# Fitting a helical minibinder to a bacterial nuclear transport factor 2 family protein

The chemical problem at this site was to cover exposed hydrophobic side chains while accommodating the lysines, amides and backbone groups around them. Burying nonpolar surface is generally favorable, but a polar group stripped of water needs a new partner. The target was a bacterial nuclear transport factor 2 family protein, and the binder was a 91-residue minibinder.

Target sequence: MTEDEARSFAADWIEAWNSHDLDRIMTHYAEDLVLVSPIAAQLLNDPAGIVRGKDSLREYFQKGLNAFPQLRFDLIEVMRGLSSIVLYYKNQKGTKSGEFMELNPQRKITRVVANYSA

Starting binder: SLAERFFRELRRRSRRDPELARVAERFVEIVEGDEELYESFERILEDGDETDVAFFAIMVLYYRDGGSGSPEAMQSLVRIAKSIARELRAQ

Folding the sequences together gives this model.
Amino acid sequence: MTEDEARSFAADWIEAWNSHDLDRIMTHYAEDLVLVSPIAAQLLNDPAGIVRGKDSLREYFQKGLNAFPQLRFDLIEVMRGLSSIVLYYKNQKGTKSGEFMELNPQRKITRVVANYSA
Amino acid sequence: SLAERFFRELRRRSRRDPELARVAERFVEIVEGDEELYESFERILEDGDETDVAFFAIMVLYYRDGGSGSPEAMQSLVRIAKSIARELRAQ
């Protein structure tokens, strides 16, 4: 994917989250997506930390938006691969996150691995 | 307030396990030190269920403390947070 495609995707993803519009956020994800996250591992009491499919992901994201009405992300950098990107960003309190995202040909996220600063 | 009662119970139930007590105290310090987080927590305690309370605690510790507690201490915190939340709602 091109540098412009990666930057546009990252900007749209960040803007969707900063609007707190769950419908808009969910447009970025494929129907059969898989999310892997240490937060999910703790919430589900499952060390695999996997959320599968748009319905489960919507419920998971809704809980985050409900808990943090002031949640805001600022993009630090986007890194591109052949069919993947890494989004490196920080939240409104300065905590950093890194998300690896695999994309399908329609540029929908099929797999994401979430990482948080120590 | 509901948050004050929650914090008191959390401290009481976590004191016998030093790692759990540290994680619990970090949660309390972060929420008490941030008016927006405190107000969000009061709202969640009043209107949410025990899973919402547990999710809030996990998110606060990951976003503000870097997730420094062991998996075991985090799970103990989750169980205790859910239990306190249920008890407060029953009142």

All structures here were modeled, so read every binding effect as a prediction rather than a measurement.

In the starting model, binder helix 4 lay across target I39, L43 and F68. Helix 3 ran beside target N66 through Q70, and helix 5 met target Q42 and N45. Each mutant was built on and compared with the reference, meaning the best design up to that point. All mutations were in the binder.

## The polar rim and the hydrophobic patch

The predicted outcome of R43Y/Q75K was a large loss of binding. Binder R43 had hydrogen-bonded to the backbone of target N66, while binder Q75 had bonded to both the side chain and backbone of target Q42 and rested against N45. Lysine cannot accept a hydrogen bond as glutamine can, and tyrosine lacks arginine's flexible reach. Either could have mattered, but the mutant could not be placed reliably on the target, leaving its contacts unknown.

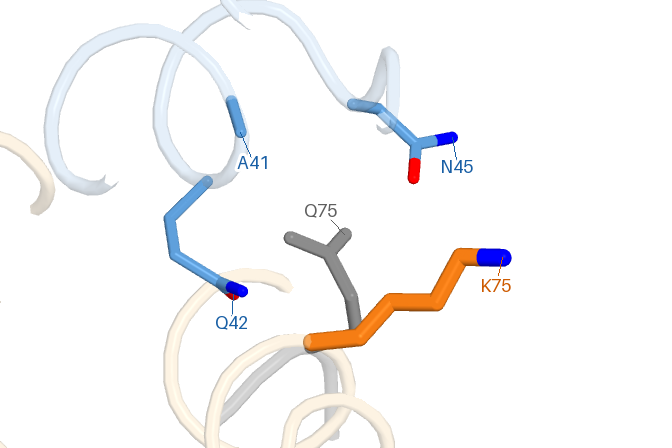
Q75K is shown beside target A41, Q42 and N45, with the old side chain in gray, the new one in orange and target residues in blue. Here and below, any dashes link polar atoms that lie close in one sampled model; the discussion ignores those that don't recur across predictions.

The F55Q/Q75R form was predicted to grip the target far less tightly. Binder F55, on helix 4, had nestled among target I39, L43, Y60, K63 and G64, and a polar amide would probably be a poor substitute in that largely nonpolar setting. However, position 75 changed too, and no trustworthy bound arrangement emerged to help separate the effects.

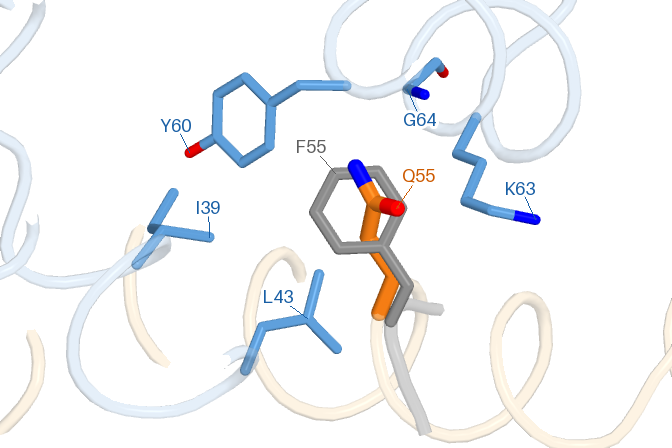
F55Q is shown among target I39, L43, Y60, K63 and G64.

The L37F/S70A variant was predicted to bind better and became the reference. On helix 3, leucine had touched target F68, whereas phenylalanine reached both F68 and K93. A broad ring plausibly suited a spot between another aromatic ring and lysine's hydrocarbon stem. Binder position 70, in a loop, made no lasting target contact before or after, although an indirect contribution remained possible. Both mutations were carried forward.

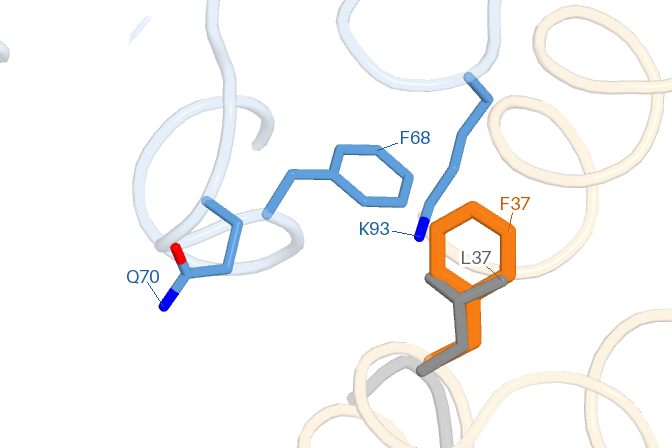
L37F is shown with target F68, Q70 and K93.

E36Y/R43Q resulted in a large drop in predicted binding. Binder E36 had leaned on target Q70 and formed a salt bridge with K93; tyrosine touched both but offered no negative charge. Binder Q43 no longer held the backbone of target N66, and the nearby bond from binder S40 to the backbone of target A67 also disappeared. Extra packing by binder Y63 apparently could not make up for these polar attachments along helix 3.

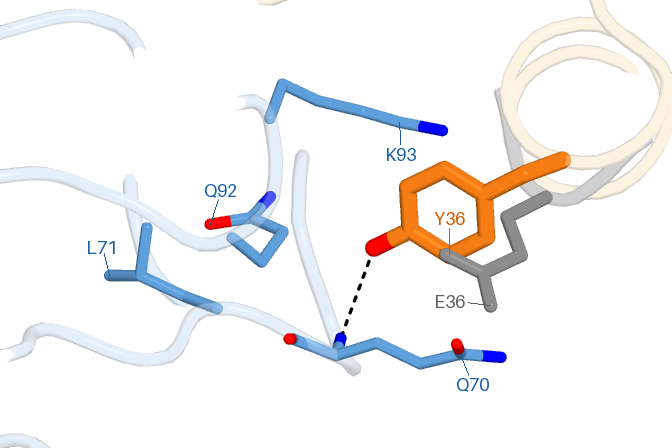
E36Y is shown near target Q70, L71, Q92 and K93.

## Helix 4 and its flanking helices

The Y62E/M74G form had a weaker predicted grip. Binder Y62 had covered target P38, I39 and Y116; glutamate gave up P38 and put a charge beside nonpolar surface. On helix 5, glycine scarcely reached target Q42, where methionine had packed, and neighboring binder Q75 traded its hydrogen bonds to Q42 for one to target N45. Reduced coverage and glycine's tendency to loosen helices were both plausible causes.

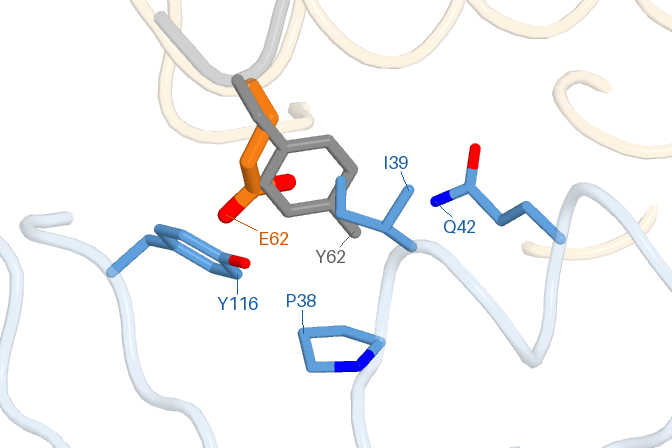
Y62E is shown against target P38, I39, Q42 and Y116.

The T51V/I80A variant bound better in the prediction, and both mutations entered the reference. Binder T51 had only grazed target L43 and K63, while valine settled against L43. Exchanging a hydroxyl for a methyl group preserved the branched shape and probably made a better match for leucine. Binder G67 also gained a backbone-to-backbone hydrogen bond with target S117, and the backbone of binder Q75 bonded to target Q42. Neither residue at binder position 80 engaged the target consistently, but its share of the gain was not tested separately.

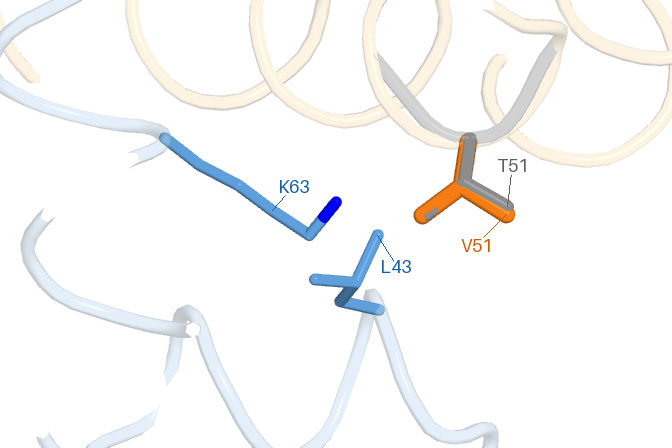
T51V is shown beside target L43 and K63.

The computed result of M59Y/V60F was a severe loss of binding. Binder M59 had contacted target I39 and F68, and binder V60 had also rested on F68. Adjacent aromatic replacements may have overfilled an already occupied part of the interface. That remained an inference, because modeling gave no dependable placement for this mutant.

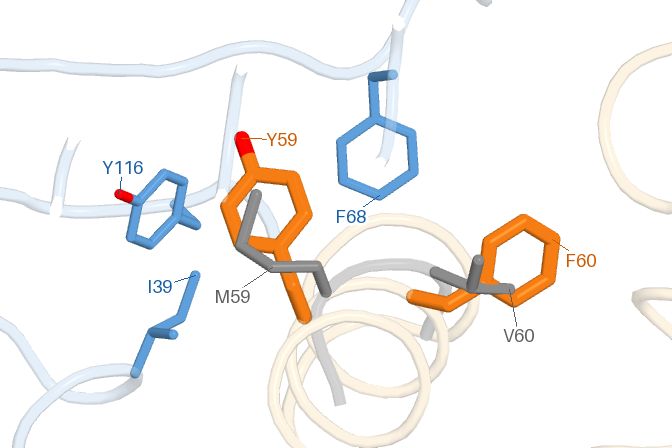
M59Y and V60F are shown with target I39, F68 and Y116.

The R43Q/R64A form was expected to hold the target less tightly. Glutamine at binder position 43 again lost the bond to the target N66 backbone. Binder R64 had lain against target K93 and bonded through its own backbone to target T95, while alanine merely brushed T95. Removing a positive charge near a lysine might look helpful, but any such benefit seemed to be outweighed by what the arginines had supplied.

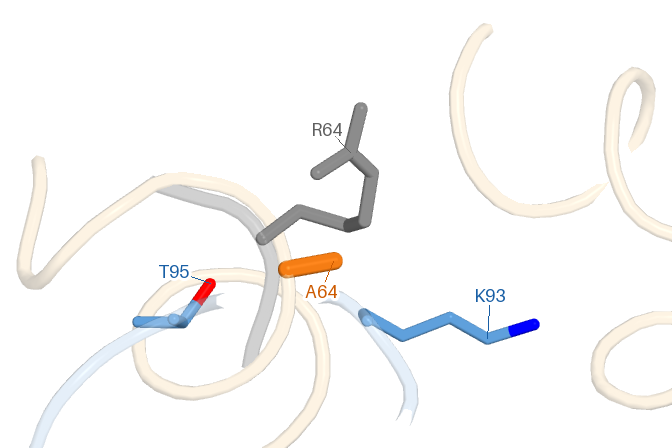
R64A is shown near target K93 and T95.

The I44Y/M74Y variant was modeled as binding far worse. Binder Y44 kept isoleucine's contact with target A67, added N66 and hydrogen-bonded to the K63 backbone. Binder Y74 still touched target Q42, but Q42 lost its packing with binder I58 and its bond to the backbone of binder Q75. The bulkier rings may have disturbed the surrounding fit, though the contacts alone did not explain so large a loss.

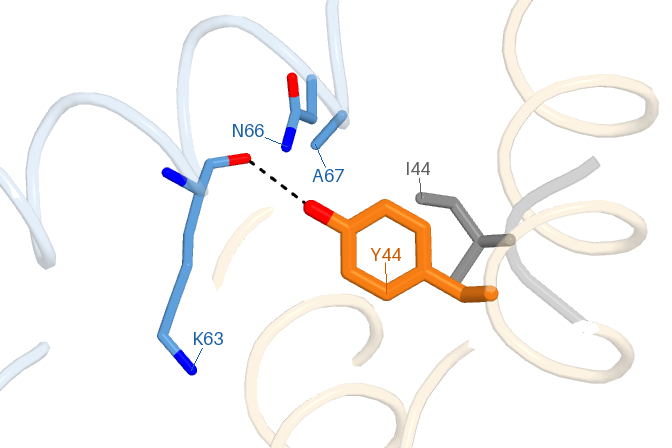
I44Y is shown alongside target K63, N66 and A67.

R43Q/F56I led to a loss of predicted binding. In the reference, binder F56 spanned target A67 and F68, whereas isoleucine reached only A67. The bond from binder position 43 to target N66 vanished again, as did the backbone link between binder G67 and target S117. Glutamine seemed unable to match arginine's reach, although reduced coverage of target F68 could equally have contributed.

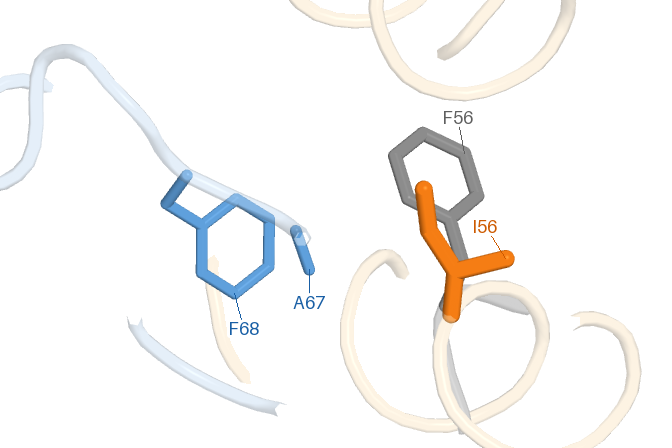
F56I is shown against target A67 and F68.

## Around target F68, I39 and K93

The L20F/F37Y form gripped less tightly in the prediction. Binder position 20, on helix 2, had no persistent target contact with either side chain, and binder Y37 retained the packing against target F68 and K93. The losses appeared at binder Y63, which gave up its backbone bond to target N91 and both its hydrogen bond and packing with Q92. The added hydroxyl may have unsettled this corner, or the larger residue at position 20 may have altered the binder's own packing.

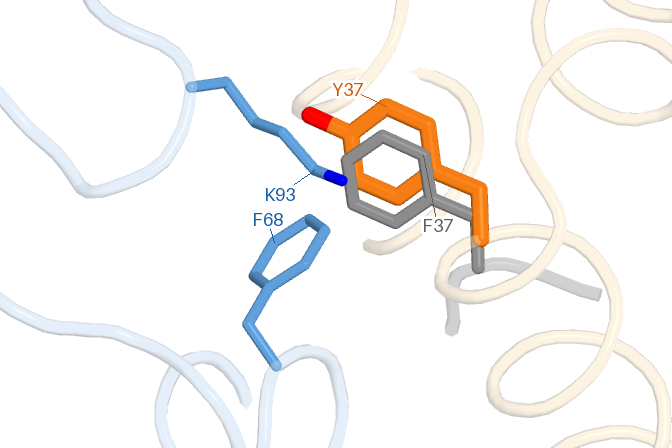
F37Y is shown with target F68 and K93.

The Y62M/Y63S variant was predicted to bind much worse. Methionine at binder position 62 kept target P38 and I39 but lost Y116. Binder Y63 had packed against target F68, N91, Q92 and K93, with hydrogen bonds to N91, Q92 and T95; serine was left touching T95 and bonding to it through the backbone. Backbone bonds from binder R64, G67 and Q75 disappeared as well, suggesting that the large side chains had helped seat this whole region.

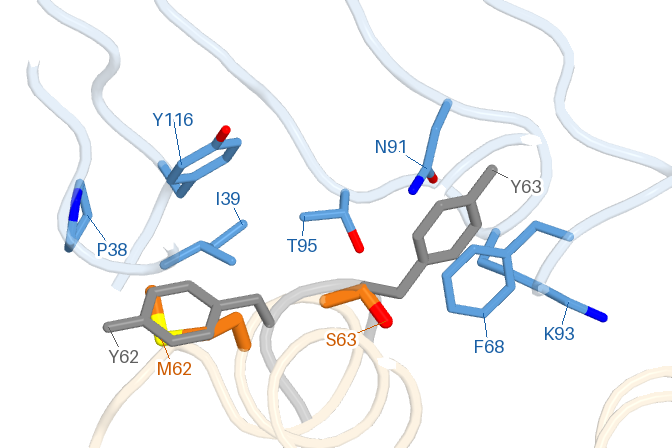
Y62M and Y63S are shown with target P38, I39, F68, N91, K93, T95 and Y116.

The modeled outcome of I58N/M74T was a steep decline in binding. Binder I58 had fitted against target I39, Q42 and L43, and asparagine replaced that packing with a hydrogen bond to the I39 backbone. Binder T74 still met target Q42, but binder V60 left target F68 and binder R64 lost its bond to target T95. The new hydrogen bond was probably poor payment for the lost nonpolar contact, and both replacements are also less favorable in helices.

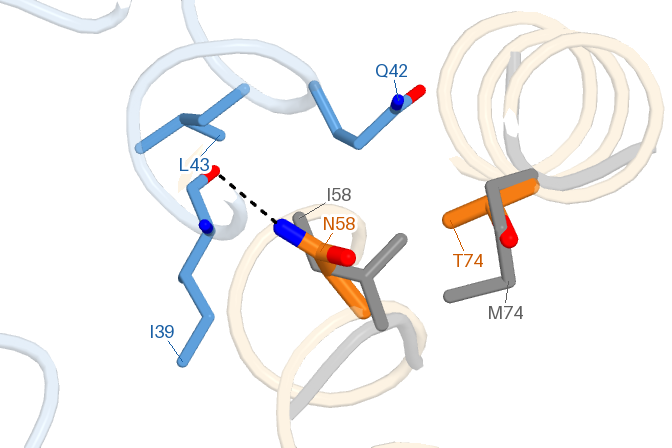
I58N and M74T are shown beside target I39, Q42 and L43.

The D52P/R64Y form was computed to hold the target far less tightly. Proline removed the salt bridge from binder D52 to target K63 and put a residue with no backbone NH into helix 4. Binder Y64 kept arginine's contacts and added target F68, N91 and Q92, including a hydrogen bond to Q92. Meanwhile, binder Y63 lost F68 and its bond to N91, meeting target I39 and Y116 instead. The new ring may therefore have displaced its neighbor, although the proline alone might have accounted for the loss.

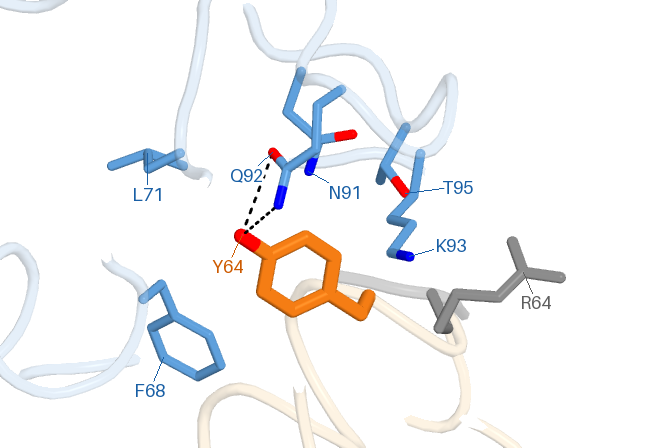
R64Y is shown among target F68, L71, N91, Q92, K93 and T95.

## Where helix 4 meets target N91 and T95

The E39A/Y63L variant was predicted to bind better, so both mutations joined the reference. Binder L63 preserved the packing against target F68 and N91 and the backbone bonds to N91 and T95, while letting go of Q92 and K93. Binder Y62 gained packing and a hydrogen bond with target Q42, although binder F56 and I58 lost some contacts. Tyrosine's ring and hydroxyl thus appeared dispensable when leucine filled the space. Binder position 39 had no stable target contact either way, but alanine could have helped by favoring helix 3.

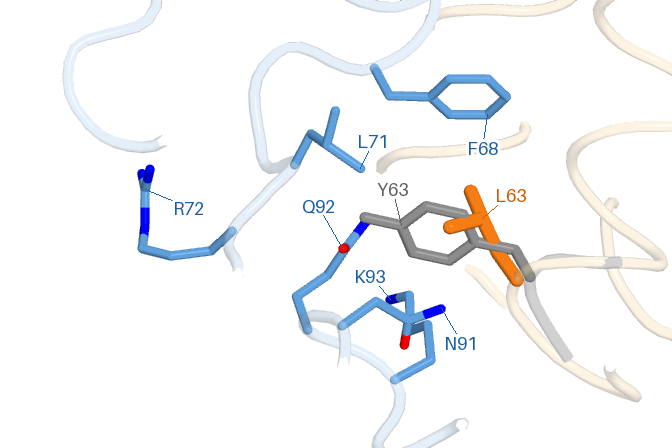
Y63L is shown among target F68, L71, R72, N91, Q92 and K93.

L63S/Q75M produced a large loss of predicted binding. Binder S63 kept the backbone bonds and added a side-chain bond to target N91, but lost leucine's packing against F68 and N91. Binder M75 touched target Q42 and N45 without glutamine's hydrogen bond to N45. Both mutants carrying serine at position 63 fared badly, consistent with a need for nonpolar bulk there, although each included another mutation.

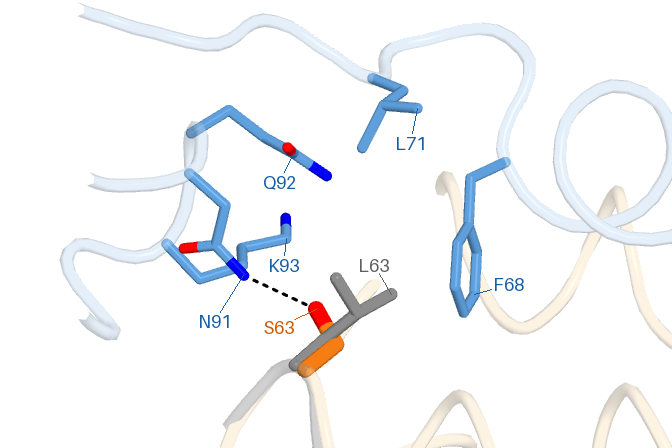
L63S is shown with target F68, L71, N91, Q92 and K93.

The E46R/R64M form was expected to grip less tightly. Binder position 46 formed no regular target contact with either charge. Methionine at position 64 maintained the packing against target K93 but lost the backbone bond to T95. Binder G67 also lost its link to target S117, and target Q42 exchanged its contacts with binder Y62 for hydrogen bonds with binder Q75. This suggested a shift in how helix 4 sat, though the charge reversal on helix 3 could also have played a part.

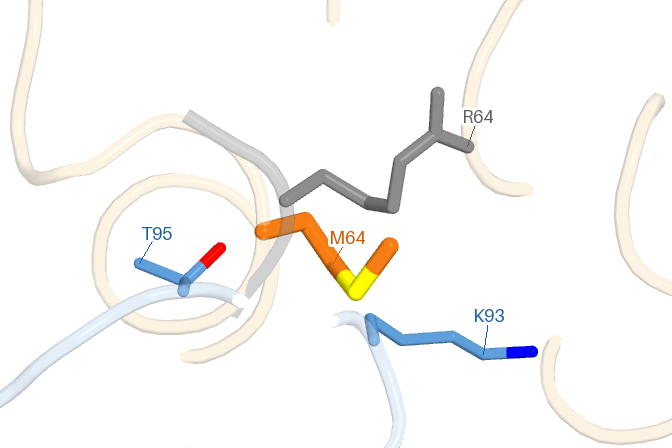
R64M is shown beside target K93 and T95.

## The whole interface

The best design overall was the reference established by E39A/Y63L. It carried L37F/E39A/T51V/Y63L/S70A/I80A and was predicted to bind far better than the starting binder, with a confidently modeled interface.

Final binder: SLAERFFRELRRRSRRDPELARVAERFVEIVEGDEEFYASFERILEDGDEVDVAFFAIMVLYLRDGGSGAPEAMQSLVRAAKSIARELRAQ

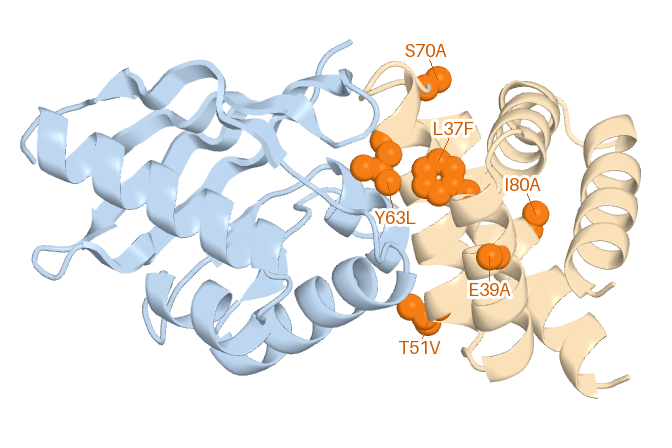
The final complex is shown with the target in pale blue, the binder in pale orange and the side chains that differ from the start as orange spheres.

The predictions favored a closely fitted hydrophobic face on binder helix 4. Binder V51, F55 and I58 covered target L43, while binder F56, M59, V60 and L63 gathered around target F68, joined by F37 from helix 3. Binder Y62 spread across target P38, I39, Q42 and Y116. Aromatic side chains were favored at binder positions 37, 55, 56 and 62, and aliphatic ones or methionine at 44, 51, 58, 59, 60, 63 and 74. Because mutations always came in pairs, these individual preferences remained inferences.

Around that face, the predictions favored keeping matched polar partners. Binder D34 and D52 supplied negative charges for target K93 and K63, binder S40 and R43 bonded to the target backbone, and binder Q75 offered an amide near target Q42 and N45. The backbone of binder L63, R64 and G67 tied into target N91, T95 and S117, and no mutant replacing R64 matched its reference.

The changes to avoid, according to these models, were small or strongly polar replacements on the hydrophobic face, extra rings in already occupied space, glycine or proline in the contacting helices, and removal of the rim's salt bridges. Additional contacts at one residue were no guarantee of better predicted binding, especially when its neighbors lost theirs.